# A helical minibinder against a PTS IIA-like nitrogen-regulatory protein

The surface covered by the binder runs across several helices, a strand and neighboring loops of a PTS IIA-like nitrogen-regulatory protein from Hyphomicrobiales. It mixes exposed hydrophobic side chains with arginines and histidine.

Target sequence: MNISDILTQEHVVIDLGAASKGQLLHRFAESASRSLGIDEGEIFRALSNREKLGSTGIGEGIAIPHAPLRGIAAPFFLFVRLKKPIDFESIDDIPVDIVCFLLTPTEGTATHLNVLAAIARKLRSPETLRSIRAASAPEEVYLALLNEDTEGEKR

Starting binder, 63 residues: NKEEEKEEKKIKIWLFLYVFRYEAYPISKKITAKYLGDEDGTIAAKIVAKITKALYKYLTSQL

The binder's first helix runs from the target's Arg121 and Arg124, past Ile58 and His66, to Arg50 and Leu53. Its second helix meets the target loop bearing Ile91 and Asp93.

Every structure here is computed, and every gain, loss or tie is an estimate rather than a measurement. Each design adds binder mutations to the reference, the highest-ranking design up to that point.

## Around the target's Arg50 and His66

With Tyr18Asp and Arg21Gln, the design ranks far higher than the start. The binder's Tyr18 lay against the target's Arg50, His66, Leu113 and Leu116, hydrogen bonding to His66. Asp18 keeps that bond, adds one to the target's His112 and forms a salt bridge with Arg50. The binder's Arg21 held a positive charge near that same arginine, whereas Gln21 hydrogen bonds to it and to the target's Leu53 backbone. Trading repulsion for attraction probably explains the gain, though neither mutation is tested alone. This becomes the reference.

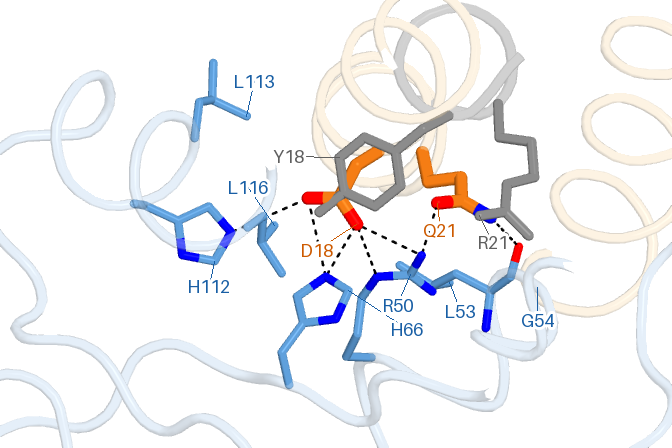
Tyr18Asp and Arg21Gln near the target's Arg50, Leu53, His66 and His112, with old side chains gray, new ones orange and target residues blue. Here and below, any dashes link polar atoms that lie close in one sampled model; the discussion ignores those that don't recur across predictions.

Asp18Leu with Lys30Pro is disfavored by the calculation. Leucine touches the target's His66 and Leu113 but cannot supply the salt bridge or hydrogen bonds. Binder position 30 has no lasting target contact either way, although proline could disturb its helix, so the loss may have both causes. The reference stands.

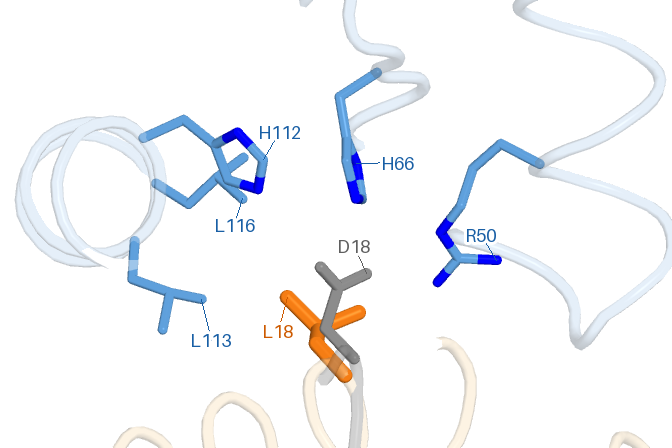
Asp18Leu beside the target's Arg50, His66, His112 and Leu113.

## The first helix and its flanks

The combination of Ile11Lys, Tyr22Leu and Lys57Phe ranks far lower. The binder's Ile11 rested against the target's Ala120 and Arg121. Lysine reaches the target's Glu60 for a salt bridge, but also brings positive charge alongside Arg124, which loses its pairing with the binder's Glu7. Leu22 only grazes the target's Arg50 and Leu53, where tyrosine sat firmly, and Phe57 finds no partner. The new salt bridge evidently does not compensate.

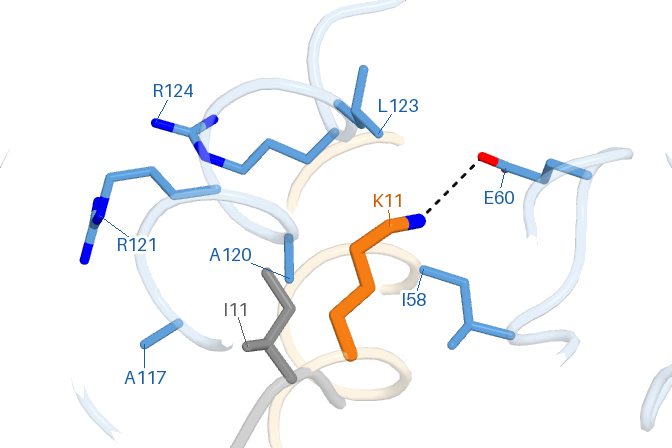
Ile11Lys among the target's Glu60, Ala120, Arg121 and Arg124.

Asn1Ser, Lys12Leu and Phe16Lys together rank higher. None of the original side chains held a lasting contact with the target, and among the new ones only Leu12 brushes it, at Arg121. Removing a lysine near that arginine might help, but the contacts do not really explain the gain. All three mutations enter the reference.

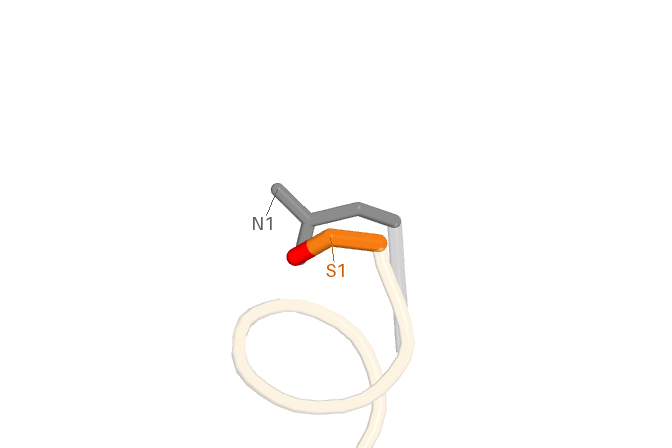
Asn1Ser, with no target residue near enough to be drawn.

The calculation strongly disfavors Glu8Tyr with Asp18Met and Asp40Glu. It cannot place this binder reliably, so the new contacts are unknown. In the reference, the binder's Glu8 and Asp18 pair with the target's Arg121 and Arg50, while Asp40 merely skims the target's Lys52. Removing the acidic partners of those arginines is a plausible cause.

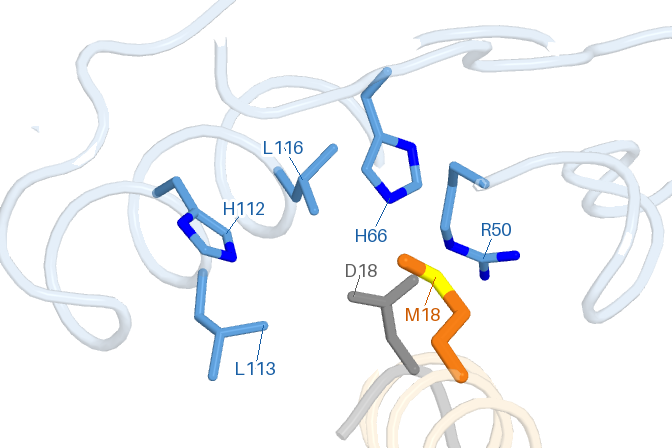
Asp18Met near the target's Arg50, His66 and His112.

A design carrying Glu4Asp, Lys10Asp and Lys53Phe ranks far lower, again without a trustworthy arrangement of the complex. The binder's Glu4 hardly reached the target's Glu151, and Lys10 sat near the like-charged Arg124, so on paper aspartate at 10 should help. Phenylalanine, however, cannot keep the salt bridge between the binder's Lys53 and the target's Asp93. That is a reasonable suspect, though it is not isolated.

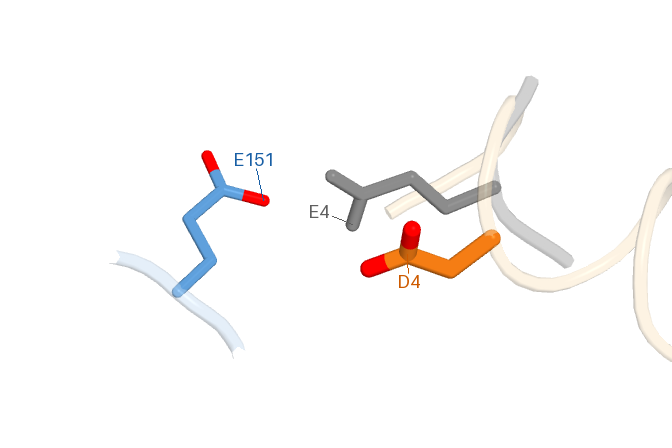
Glu4Asp near the target's Glu151, with the variant superimposed on the earlier design's placement.

## The nonpolar patch by the target's Ile58

Ile11Leu paired with Trp14Leu ranks lower. Leu11 keeps the target's Ala120 and Arg121 but lets go of Arg124. The binder's Trp14 spanned the target's Ile58, Ile64, His66 and Leu116; leucine retains only Ile58 of these and touches Ile91 and Arg124 instead. Farther along, the binder's Gln21 and Ala49 lose their hydrogen bonds to the target's Leu53 backbone, suggesting that the whole binder sits a little differently.

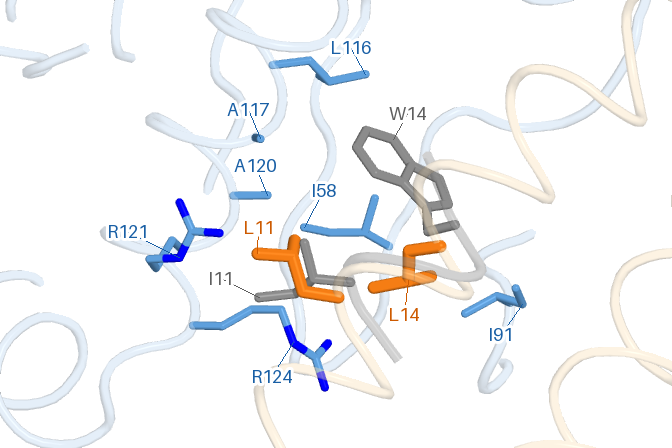
Trp14Leu and Ile11Leu facing the target's Ile58, Ile91, Ala120 and Arg124.

Lys10Ala, Leu15Tyr and Tyr22Met are heavily disfavored as a set, and no dependable model of the complex emerges. Alanine removes a positive charge near the target's Arg124, which should be harmless. The binder's Leu15 nestled against the target's Leu116 and Ala117, where a tyrosine hydroxyl may be hard to accommodate, and Tyr22 covered the target's Arg50. Which change matters is unresolved.

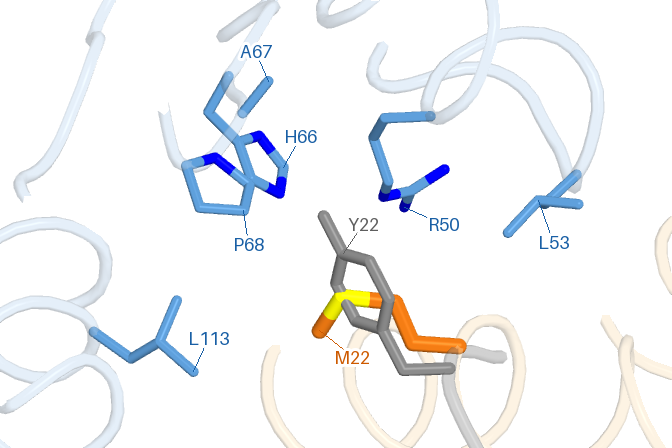
Tyr22Met near the target's Arg50, Leu53 and Pro68.

The calculation favors Trp14Phe with Thr52Ser and Lys53Arg. Phe14 keeps only the target's Ile58 from tryptophan's broad footprint, and Ser52, like threonine, just skims the target's Leu53. The binder's Arg53 preserves lysine's salt bridge to the target's Asp93, while also leaning on Ile91 and hydrogen bonding to the backbone of Glu89 and Ser90. A guanidinium group can donate in several directions, making arginine the likeliest contributor, though this is an inference. These mutations are carried into the new reference.

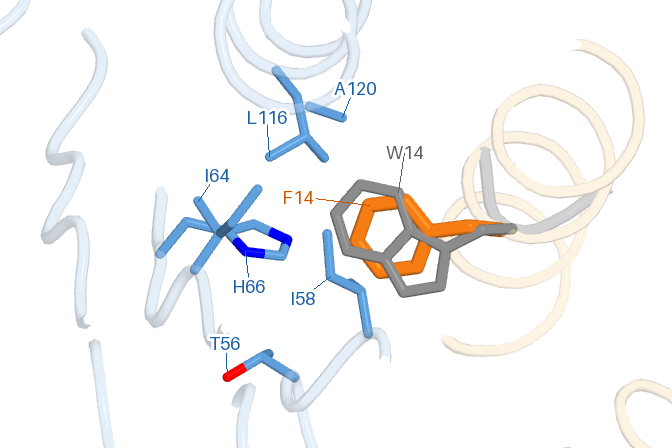
Trp14Phe beside the target's Ile58, Ile64, His66 and Leu116.

## Where the helices meet the target's Leu53

Adding Glu4Tyr, Phe14Lys and Ala49Tyr gives a design that ranks far lower. Tyr4 gains contact with the target's Arg124 and Glu151. Lys14 hydrogen bonds to the target's Ile58 backbone but puts a charge in a largely nonpolar patch. The binder's Ala49 sat against the target's Leu53, backbone bonded to backbone; tyrosine instead reaches the target's Gly54, Ser55 and the backbone of Glu89 and Ile91. The binder's Gln21 also loses Leu53, so the added bulk may wedge this region apart.

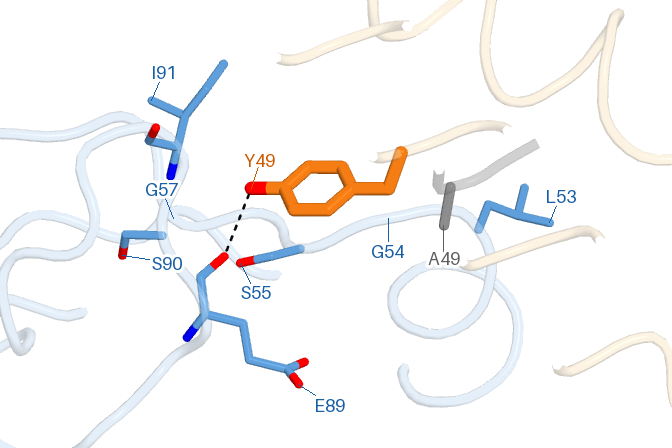
Ala49Tyr among the target's Leu53, Gly54, Ser55, Glu89 and Ile91.

Gln21Phe plus Tyr22Val is strongly disfavored. Phenylalanine cannot reproduce glutamine's hydrogen bonds to the target's Arg50 and Leu53 backbone, and it scarcely reaches Leu53 at all. Valine has only glancing contact with the arginine that tyrosine covered. At the helix's other end, the binder's Glu7 loses its salt bridge to the target's Arg124, hinting at a wider loosening.

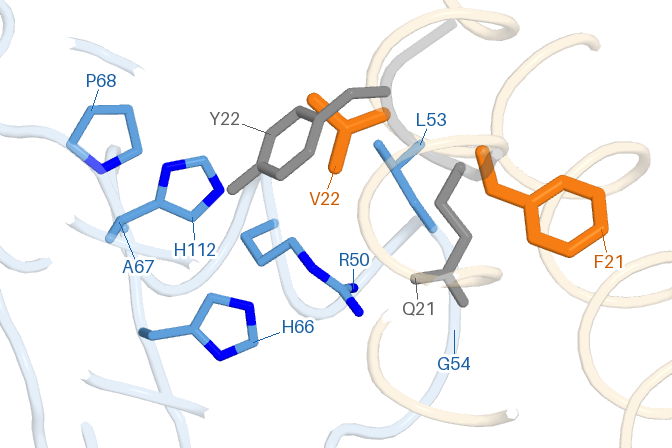
Gln21Phe and Tyr22Val near the target's Arg50, Leu53 and Gly54.

With Tyr25Trp and Tyr56Leu, the design ranks about level with the reference. Trp25 keeps tyrosine's contact with the target's Leu53 and extends to Lys52, while Leu56 rests on the target's Ile91 as tyrosine did. Both sites seem to need hydrophobic cover more than a particular side chain. The reference is unchanged.

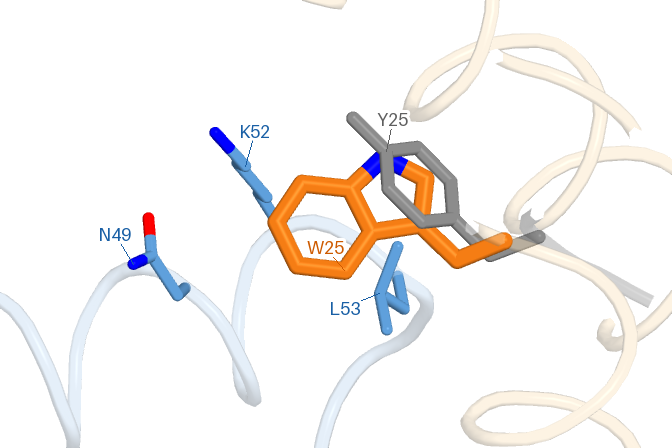
Tyr25Trp beside the target's Asn49, Lys52 and Leu53.

Gln21Asn, Ala49Val and Arg53Gln rank far lower, leaving the binder's position uncertain. Asparagine has glutamine's amide but may be too short to bridge the target's Arg50 and Leu53. Valine adds branching where alanine fitted closely against that leucine, and glutamine at binder position 53 has no charge to offer the target's Asp93. Any of these could contribute.

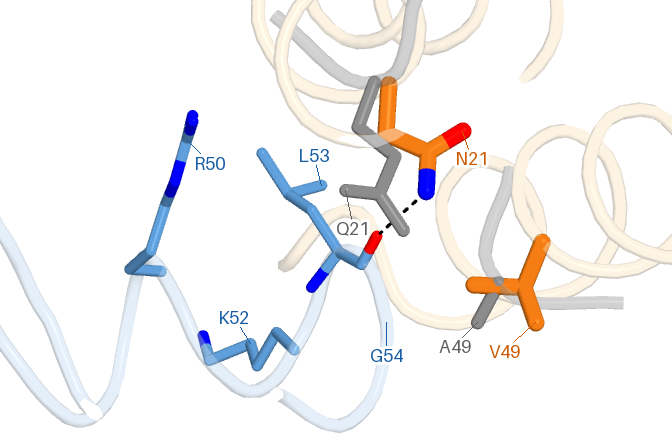
Gln21Asn and Ala49Val near the target's Arg50, Lys52 and Leu53.

## The polar center and its neighbors

The set Asp18Thr, Tyr22Val and Arg53Glu is disfavored by the calculation. Thr18 only brushes the target's Arg50 and His66, without aspartate's polar bonds, and Val22 leaves Arg50 altogether. Glu53 still touches the target's Ile91 but gives up the backbone hydrogen bonds and the Asp93 salt bridge. The contacts do not explain why such losses cost less than some seemingly milder changes.

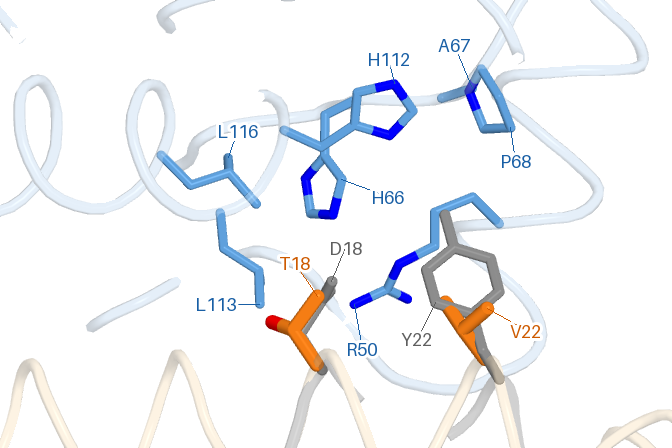
Asp18Thr and Tyr22Val near the target's Arg50, His66 and His112.

Combining Glu4Lys, Val19Asp and Gln21Trp ranks far lower. Lys4 makes only marginal contact with the target's Asp149, where glutamate had no partner. Asp19 stays against the target's Leu113, a poorer neighbor for a carboxylate than for valine. Trp21 forfeits glutamine's hydrogen bonds and hardly meets the target's Leu53, whose backbone bond to the binder's Ala49 also disappears. As with phenylalanine, a ring seems a poor substitute for the amide.

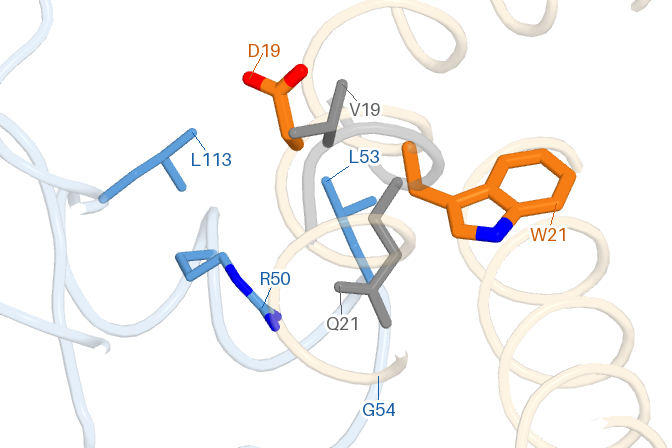
Gln21Trp and Val19Asp beside the target's Arg50, Leu53 and Leu113.

Leu15Phe, Tyr22Lys and Lys57Ser are neither favored nor disfavored overall. Phe15 keeps the target's Leu116 and exchanges Ala117 for Ile64 and His66. Lys22 gives up tyrosine's contact with the target's Arg50, and Ser57 loses only faint contacts with the target's Ile91 and Asp93. Gains and losses may cancel, but Tyr22 appears dispensable in this setting, which cautions against blaming it for earlier drops. The reference stays.

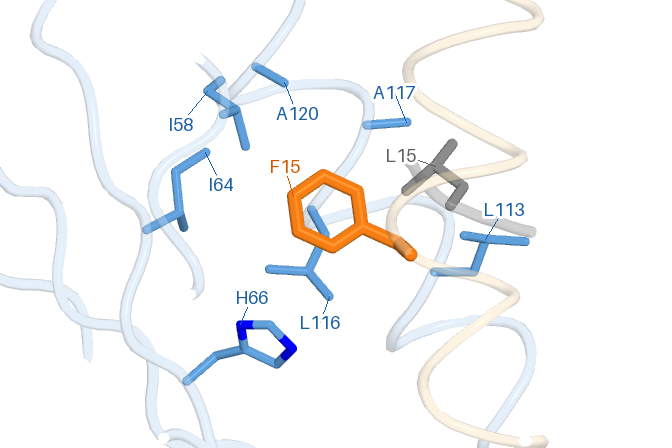
Leu15Phe among the target's Ile64, His66, Leu116 and Ala117.

## What this surface asks of a binder

The best design overall ranks far higher than the start and has a confidently predicted interface. It carries Asn1Ser, Lys12Leu, Trp14Phe, Phe16Lys, Tyr18Asp, Arg21Gln, Thr52Ser and Lys53Arg.

Final sequence: SKEEEKEEKKILIFLKLDVFQYEAYPISKKITAKYLGDEDGTIAAKIVAKISRALYKYLTSQL

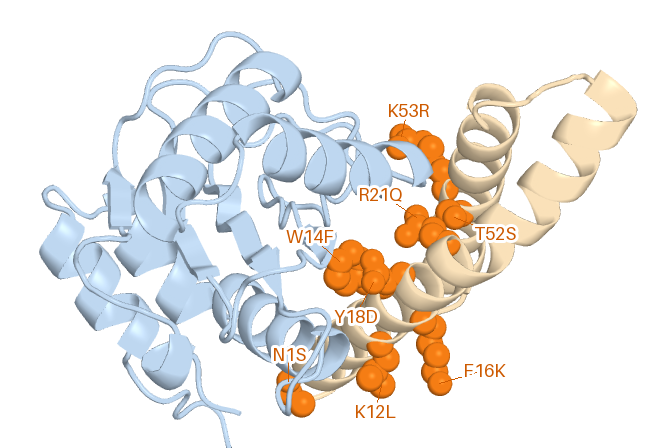
The final complex, with the target pale blue, the binder pale orange and side chains that differ from the start as orange spheres.

Because mutations came in groups, individual preferences remain inferences. The predictions favor a polar center: aspartate at binder position 18 for the target's Arg50, His66 and His112, and glutamine at 21 for Arg50 and the Leu53 backbone. On the second helix, they favor a small alanine at 49 against the target's Leu53 and arginine at 53 for the loop from Glu89 to Asp93.

Nonpolar contacts complete the modelled interface: isoleucine at binder position 11 on the target's Ala120, an aromatic ring at 14 on Ile58, leucine or phenylalanine at 15 on Leu116, and valine at 19 on Leu113. Binder positions 25 and 56 tolerate alternative hydrophobic side chains, while glutamates at 7 and 8 pair with the target's Arg124 and Arg121.

The predictions argue against charges at binder positions 11, 14 and 19, bulk at 49, aromatic or shortened side chains at 21, and losing either the negative charge at 18 or the positive charge at 53.